# A minibinder against an Actinomycetes universal stress protein

Target sequence: MTVAVAYAGGPSSRAAVRLAVEEARRRRMTLVVIHTTPEQDYEAPRYAGPETLEELEAYLRGTGVNFVIRRPVAPDVAEGVLDEAQRVRACVLVVGLRRRSAVGKVLLGSIAQKIVLDAPIPVLAVPPALVEG

Starting binder sequence: MSYLVIISYRVYPKDSGGYDVFYFNEKEKSKKDAKKLLLKIIKKLIEYADKNGYDYIIEFSIKEVD

Here is the predicted structure of the unmutated complex.
Amino acid sequence: MTVAVAYAGGPSSRAAVRLAVEEARRRRMTLVVIHTTPEQDYEAPRYAGPETLEELEAYLRGTGVNFVIRRPVAPDVAEGVLDEAQRVRACVLVVGLRRRSAVGKVLLGSIAQKIVLDAPIPVLAVPPALVEG
Amino acid sequence: MSYLVIISYRVYPKDSGGYDVFYFNEKEKSKKDAKKLLLKIIKKLIEYADKNGYDYIIEFSIKEVD
């Protein structure tokens, strides 16, 4: 059994990763970070690049939890997240909500909404960190 | 046969130093109706916290029950 977190990269995922670390520690489980991309080669700056994933790995090493970073490729990102969560036998899936802009509303984006509708396990949804995270 | 919608909402008011917990559970006759109810509640909880500037965690699931 594992704790899974859907990681989209950048500051919007930080709150979700931090909660997932605490959940994995409380449950004495391995943390699985799931970073699904729609294509094999990462092209968009807002996806975690090697430098961003390197920063994530450094953070996770500092937490002391056992962790795995999975990077499945799937054209439907939400389906890829859910499939990977099942494959790693996650008992809970942590997701971060998005803010439309720096001061905009927190919204259920299309990926998060599909996870809400289709997740076969409990989901923990958290807002993005405001400015300080 | 029915579906239980379960939502635990933990919210952190800025001035309290603590948090409040709201627990909801409701039965629906179909999975489609359970999903509709879940989305409706989650959107309201997000809106509530956003209006007040509260931080929060929403835990939710749908369970098939007798």

All structures and outcomes here come from a prediction model, and no binding has been measured.

## The binder's helix and strands

Trial 1 makes two binder substitutions, p.Ile46Val in the helix and p.Tyr56Leu in the third strand. Ile46 rests against target Leu97 and Val106, and Tyr56 against target Leu97 and Pro127. The predicted verdict is reduced binding relative to the reference, meaning the best design so far, which remains the starting binder. The variant cannot be placed reliably on the target. Smaller side chains may leave this hydrophobic patch underfilled, though either substitution could be responsible.

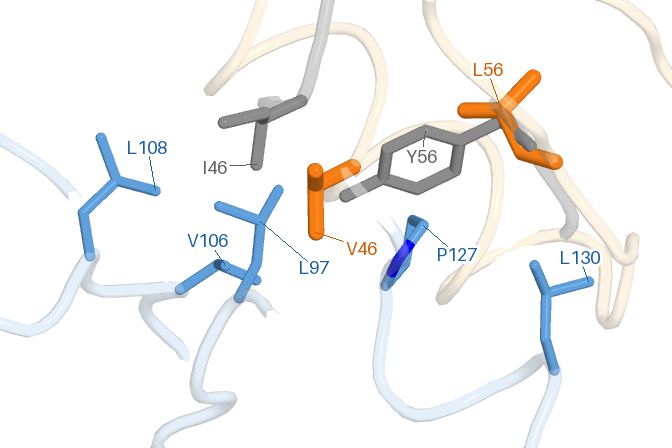
The p.Ile46Val and p.Tyr56Leu sites, with old side chains in gray, new ones in orange, and target residues including Leu97, Val106 and Pro127 in blue. Throughout, dashed lines are the polar contacts of just the one model drawn; the discussion ignores those that don't recur across predictions.

Trial 2, p.Lys35Met, replaces a helix lysine that forms a salt bridge with target Asp118, touches target Leu117 and hydrogen-bonds to its backbone. After this substitution, the binder is predicted to hold on more loosely than the reference does. No dependable bound structure emerges. Methionine is similarly long but uncharged, so losing the salt bridge is a likely cause.

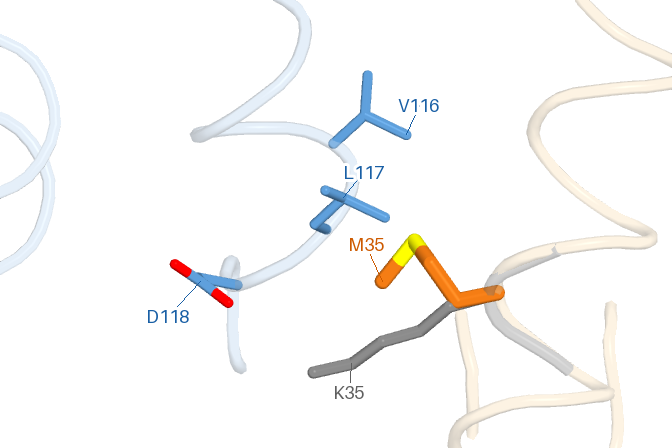
The p.Lys35Met variant, overlaid on the reference pose beside target Leu117 and Asp118.

Trial 3, p.Arg10Gln, changes a first-strand residue with no lasting target contact. Our model suggests that it enhances recognition of the target, and the variant becomes the reference. Gln10 makes no consistent contact either, so the interface does not explain the gain.

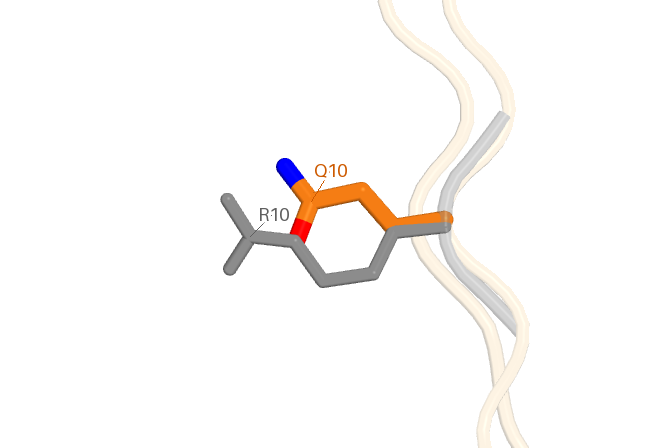
The p.Arg10Gln site, with no target residue near enough to show.

Trial 4, p.Ile57Leu, alters a third-strand residue lying against target Leu19, Leu124 and Val126. The computed outcome is a loss of binding, so Ile57 stays. The variant's placement is uncertain. Isoleucine branches next to the backbone, which may suit both the strand and this nonpolar surface better than leucine's shape does.

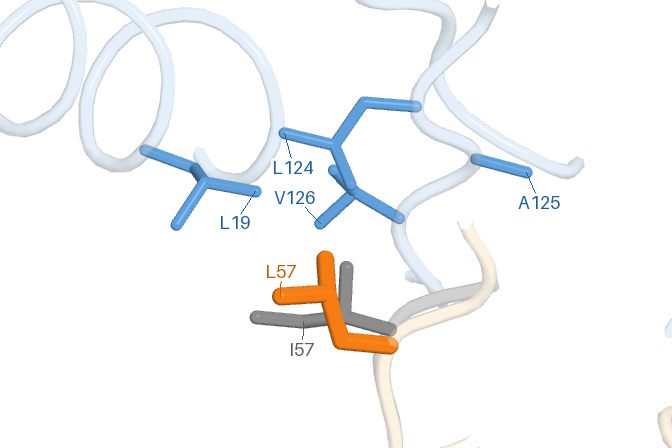
The p.Ile57Leu site with target Leu19, Leu124 and Val126.

Trial 5 makes p.Leu38Met in the helix, where Leu38 touches target Val116. The predicted verdict is essentially unchanged binding, and Leu38 is retained. Methionine reaches the same valine, apparently supplying an equivalent hydrophobic contact.

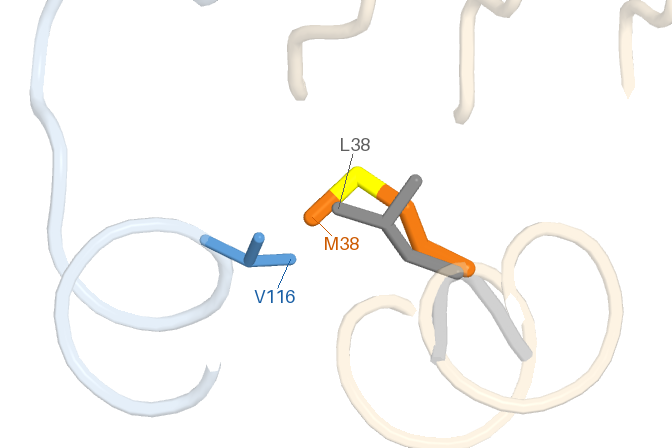
The p.Leu38Met site next to target Val116.

Trial 6 combines p.Leu39Ile and p.Asp50Tyr in the helix. Leu39 contacts target Gln113, Val116 and Leu117, while Asp50 forms a salt bridge with target Arg99 and touches target Lys105. With both substitutions, the modelled binder holds on more loosely than the reference, and neither is kept. The model finds no convincing arrangement for the complex. Isoleucine's lower helix preference or tyrosine's bulk could each contribute.

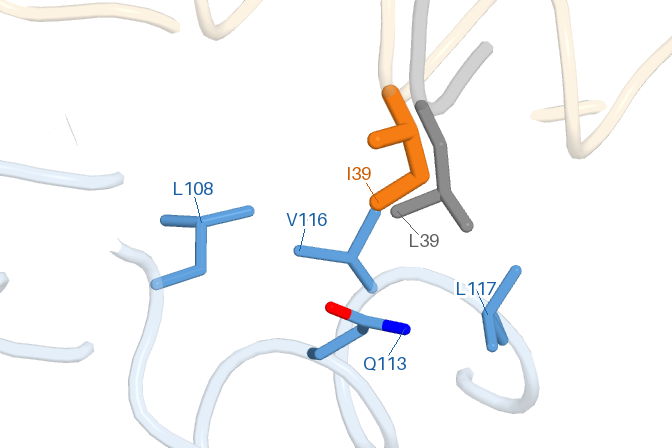
The p.Leu39Ile site among target Leu108, Gln113, Val116 and Leu117.

Trial 7, p.Gly53Asp, adds a side chain at a loop position without regular target contact. Our model suggests little effect on recognition, so Gly53 remains. Asp53 only grazes target Leu130, probably too lightly to matter.

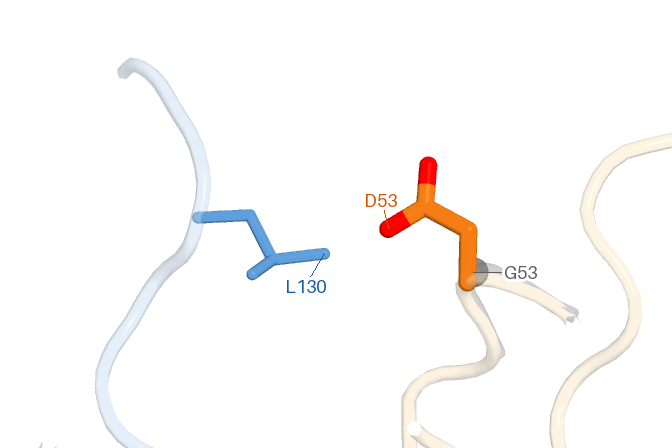
The p.Gly53Asp site near target Leu130.

## The paired strand and the helix beside it

Trial 8 makes p.Phe60Ile in the third strand. Phe60 lies against target Val116 and Val123, and its backbone hydrogen-bonds to that of Val123. The predicted outcome is a gain in binding, and Ile60 joins the reference. It keeps the backbone bond and the Val116 contact but gives up packing against Val123. Binder Lys35 also loses its hydrogen bond to target Leu117, and binder Ile42 eases away from target Val116. The contacts alone do not explain the gain, but a compact, strand-favoring side chain may support the pairing of the two backbones.

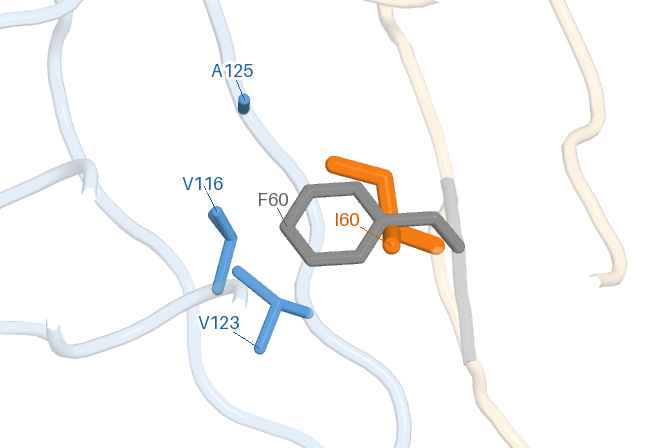
The p.Phe60Ile site with target Val116, Val123 and Ala125.

Trial 9 pairs p.Ile46Phe with p.Asp55Tyr. Ile46 sits on target Leu97 and Val106, and Asp55, in the third strand, just brushes target Pro127. The computed verdict is sharply reduced binding, and the pair is dropped. No reliable bound position is found. A ring at position 46 may crowd the patch, although Tyr55 could share the blame.

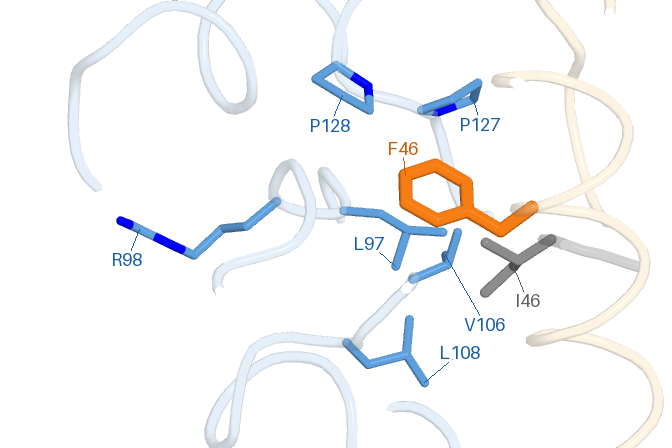
The p.Ile46Phe site among target Leu97, Val106, Leu108 and Pro127.

Trial 10, p.Asp50Asn, neutralizes a residue that pairs with target Arg99 and here touches target Val106. Afterward, the binder is expected to hold on about as tightly as the reference, which keeps Asp50. Asn50 meets target Lys105 and hydrogen-bonds to the backbone of target Val106, while binder Ile46 picks up target Leu108. These contacts may offset the lost salt bridge.

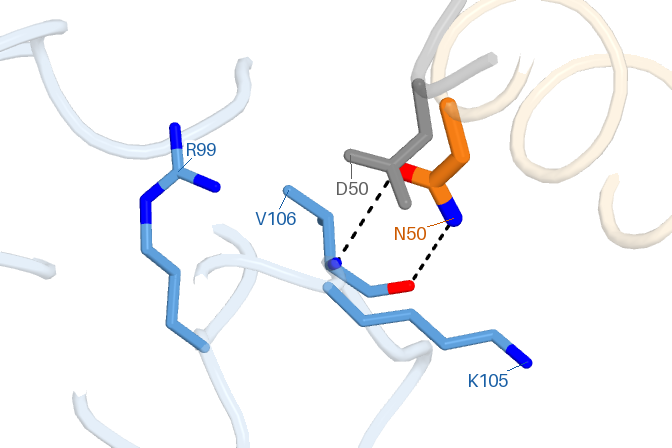
The p.Asp50Asn site with target Arg99, Lys105 and Val106.

Trial 11, p.Leu38Ile, returns to the helix leucine that touches target Val116. Our model suggests that recognition is essentially unaffected, and the reference stands. Ile38 contacts target Leu117 instead, so this position seems to tolerate similarly sized hydrophobic residues.

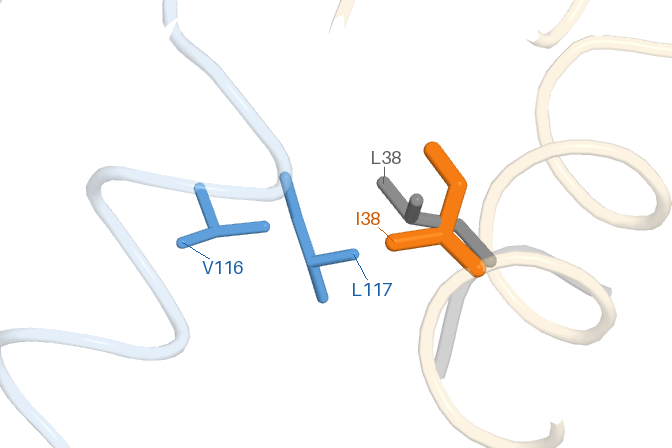
The p.Leu38Ile site beside target Val116 and Leu117.

Trial 12 combines p.Ile46Leu and p.Glu59Lys. Ile46 contacts target Leu97 and Val106, and Glu59, in the third strand, lies along target Leu124. The predicted outcome is a large loss of binding, so both are discarded. Leu46 only skims target Leu97, Val106, Leu107 and Leu108, and binder Asp50 loses its salt bridge. Lys59 touches target Pro122 and Leu124 but brings positive charge close to target Arg27. Looser packing and charge repulsion are both plausible causes.

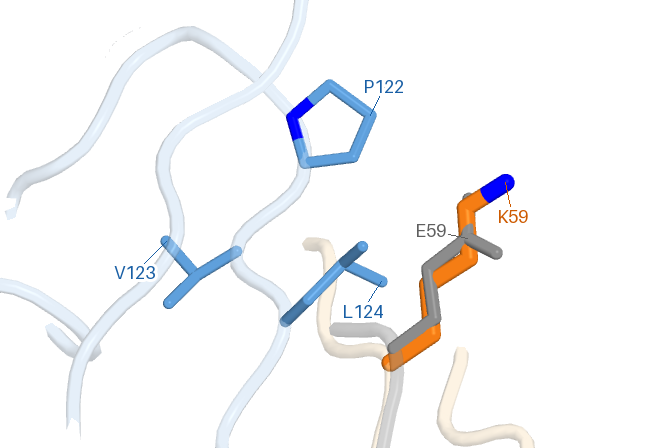
The p.Glu59Lys site with target Pro122, Val123 and Leu124.

Trial 13, p.Ile60Tyr, replaces the isoleucine that touches target Val116 and pairs with the backbone of target Val123. The modelled verdict is greatly reduced binding, and Ile60 stays. The complex has no trustworthy predicted structure. With isoleucine ahead of both phenylalanine and tyrosine, the site seems to prefer a compact nonpolar group, and burying a hydroxyl may add a further cost.

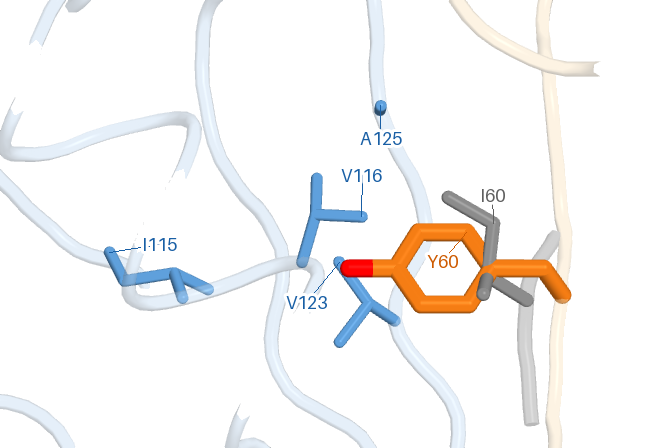
The p.Ile60Tyr site among target Ile115, Val116, Val123 and Ala125.

Trial 14 makes p.Leu39Phe and p.Ile42Val in the helix. Leu39 contacts target Gln113 and Leu117, while Ile42 lightly touches target Leu108 and Val116. After these substitutions, the binder is predicted to hold on far more loosely than the reference, and neither is adopted. Phe39 keeps the leucine's partners and adds target Leu108, but Val42 has no persistent contact. Target Asp118 switches its salt bridge from binder Lys35 to Lys31, and target Pro122 trades binder Ser61 for Glu59. This suggests that redistributing bulk along the helix shifts how the binder sits.

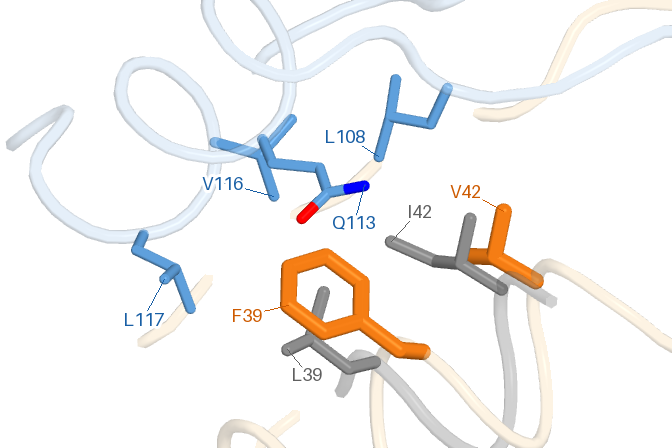
The p.Leu39Phe and p.Ile42Val sites with target Leu108, Gln113, Val116 and Leu117.

## The target's loop and pairing strand

Trial 15, p.Asp50Phe, replaces the aspartate that contacts target Arg99 and Val106. Our model suggests that it hinders recognition, so it is not kept. Phe50 rests only against target Lys105. Unlike asparagine, it offers no hydrogen bond in exchange for the salt bridge, which may explain their different results.

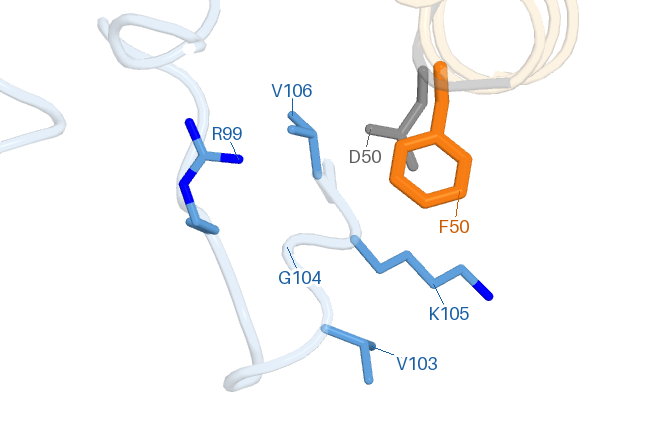
The p.Asp50Phe site near target Arg99, Lys105 and Val106.

Trial 16 joins p.Ile58Leu and p.Glu59Leu in the third strand. Ile58 shares a backbone hydrogen bond with target Ala125, and Glu59 touches target Leu124. The computed outcome is a gain in binding, and both enter the reference. The leucines preserve those contacts, although binder Ile57 loses touch with target Leu124. Leu59 may be a better partner than glutamate for that nonpolar residue, but neither substitution is tested alone.

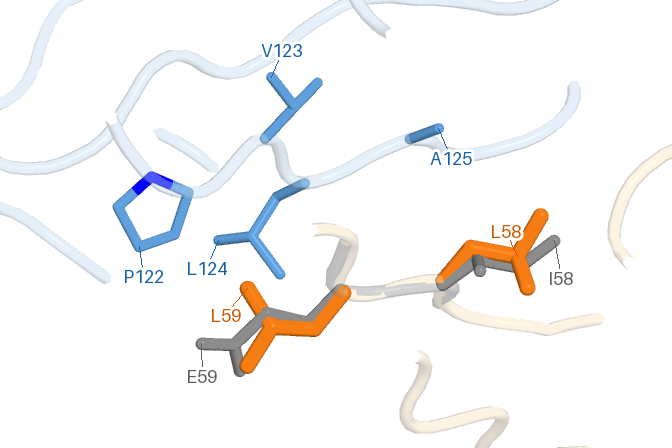
The p.Ile58Leu and p.Glu59Leu sites along target Pro122 to Ala125.

Trial 17 combines p.Ile6Lys with p.Asp50Asn. Ile6, in the first strand, has no stable target contact. Asp50 now pairs with target Arg99, touches target Lys105 and Val106, and hydrogen-bonds to the latter's backbone. The predicted verdict is improved binding, and both are carried forward. Asn50 keeps everything but the salt bridge, while Lys6 gains no regular partner. Target Leu117 now meets binder Leu38 in place of Leu39. Asn50 alone is neutral in trial 10, so Lys6 or the changed background may matter, but the contacts do not settle it.

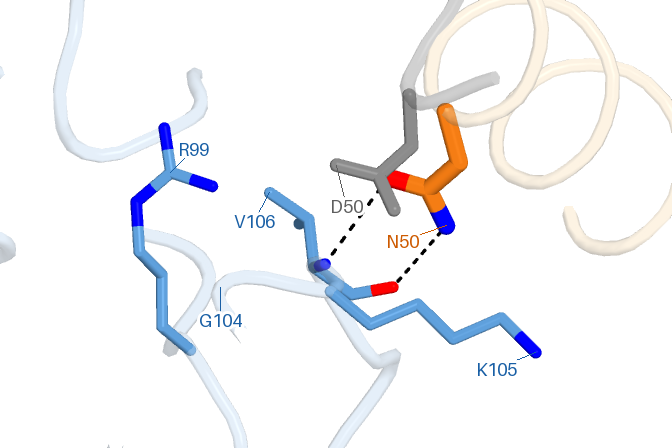
The p.Asp50Asn site with target Arg99, Gly104, Lys105 and Val106.

Trial 18, p.Ile42Arg, changes a helix residue that leans on target Leu108. After it, the binder is expected to hold on far more loosely than the reference, which keeps Ile42. The model cannot settle on a bound arrangement. A long, charged side chain probably fits poorly against this hydrophobic surface.

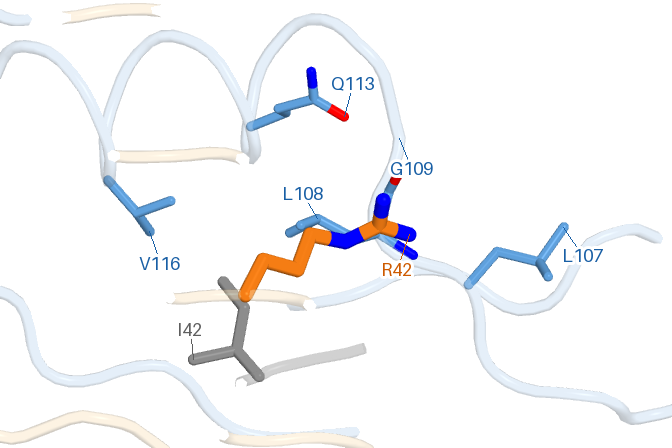
The p.Ile42Arg variant, overlaid on the reference pose near target Leu108, Gln113 and Val116.

## The whole interface

The best design comes from trial 17 and is predicted to bind far better than the starting binder, with a confidently modelled interface. It carries p.Ile6Lys, p.Arg10Gln, p.Asp50Asn, p.Ile58Leu, p.Glu59Leu and p.Phe60Ile.

Final binder sequence: MSYLVKISYQVYPKDSGGYDVFYFNEKEKSKKDAKKLLLKIIKKLIEYANKNGYDYILLISIKEVD

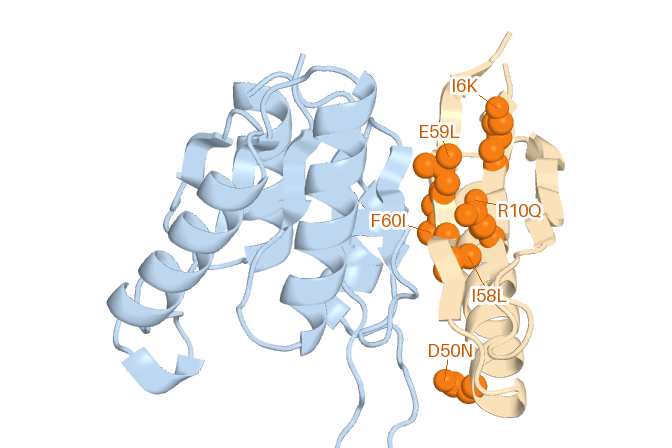
The final complex, with the target in pale blue, the binder in pale orange and side chains that differ from the start as orange spheres.

The predictions favor a binder strand that pairs its backbone with target Ala125 and Val123 through positions 58 and 60. Its side chains are mostly hydrophobic: Tyr56 on target Leu97 and Pro127, Ile57 on target Leu19 and Val126, Leu59 on target Leu124, and a compact Ile60 on target Val116.

On the binder helix, they favor aliphatic residues at 38, 39, 42 and 46, with some freedom at 38. Polar residues flank this face, with a positive Lys35 for target Asp118 and a small hydrogen-bonding residue at 50 for the backbone of target Val106. Binder Gln10 and Lys6 accompany predicted gains without steady contacts of their own.

The predictions argue against removing the binder's charge at 35, and against arginine at 42, leucine at 57 or aromatic rings at 50 and 60. Lysine at 59 and replacements for Leu39, Ile46 or Tyr56 also look risky, though that evidence comes only from paired substitutions.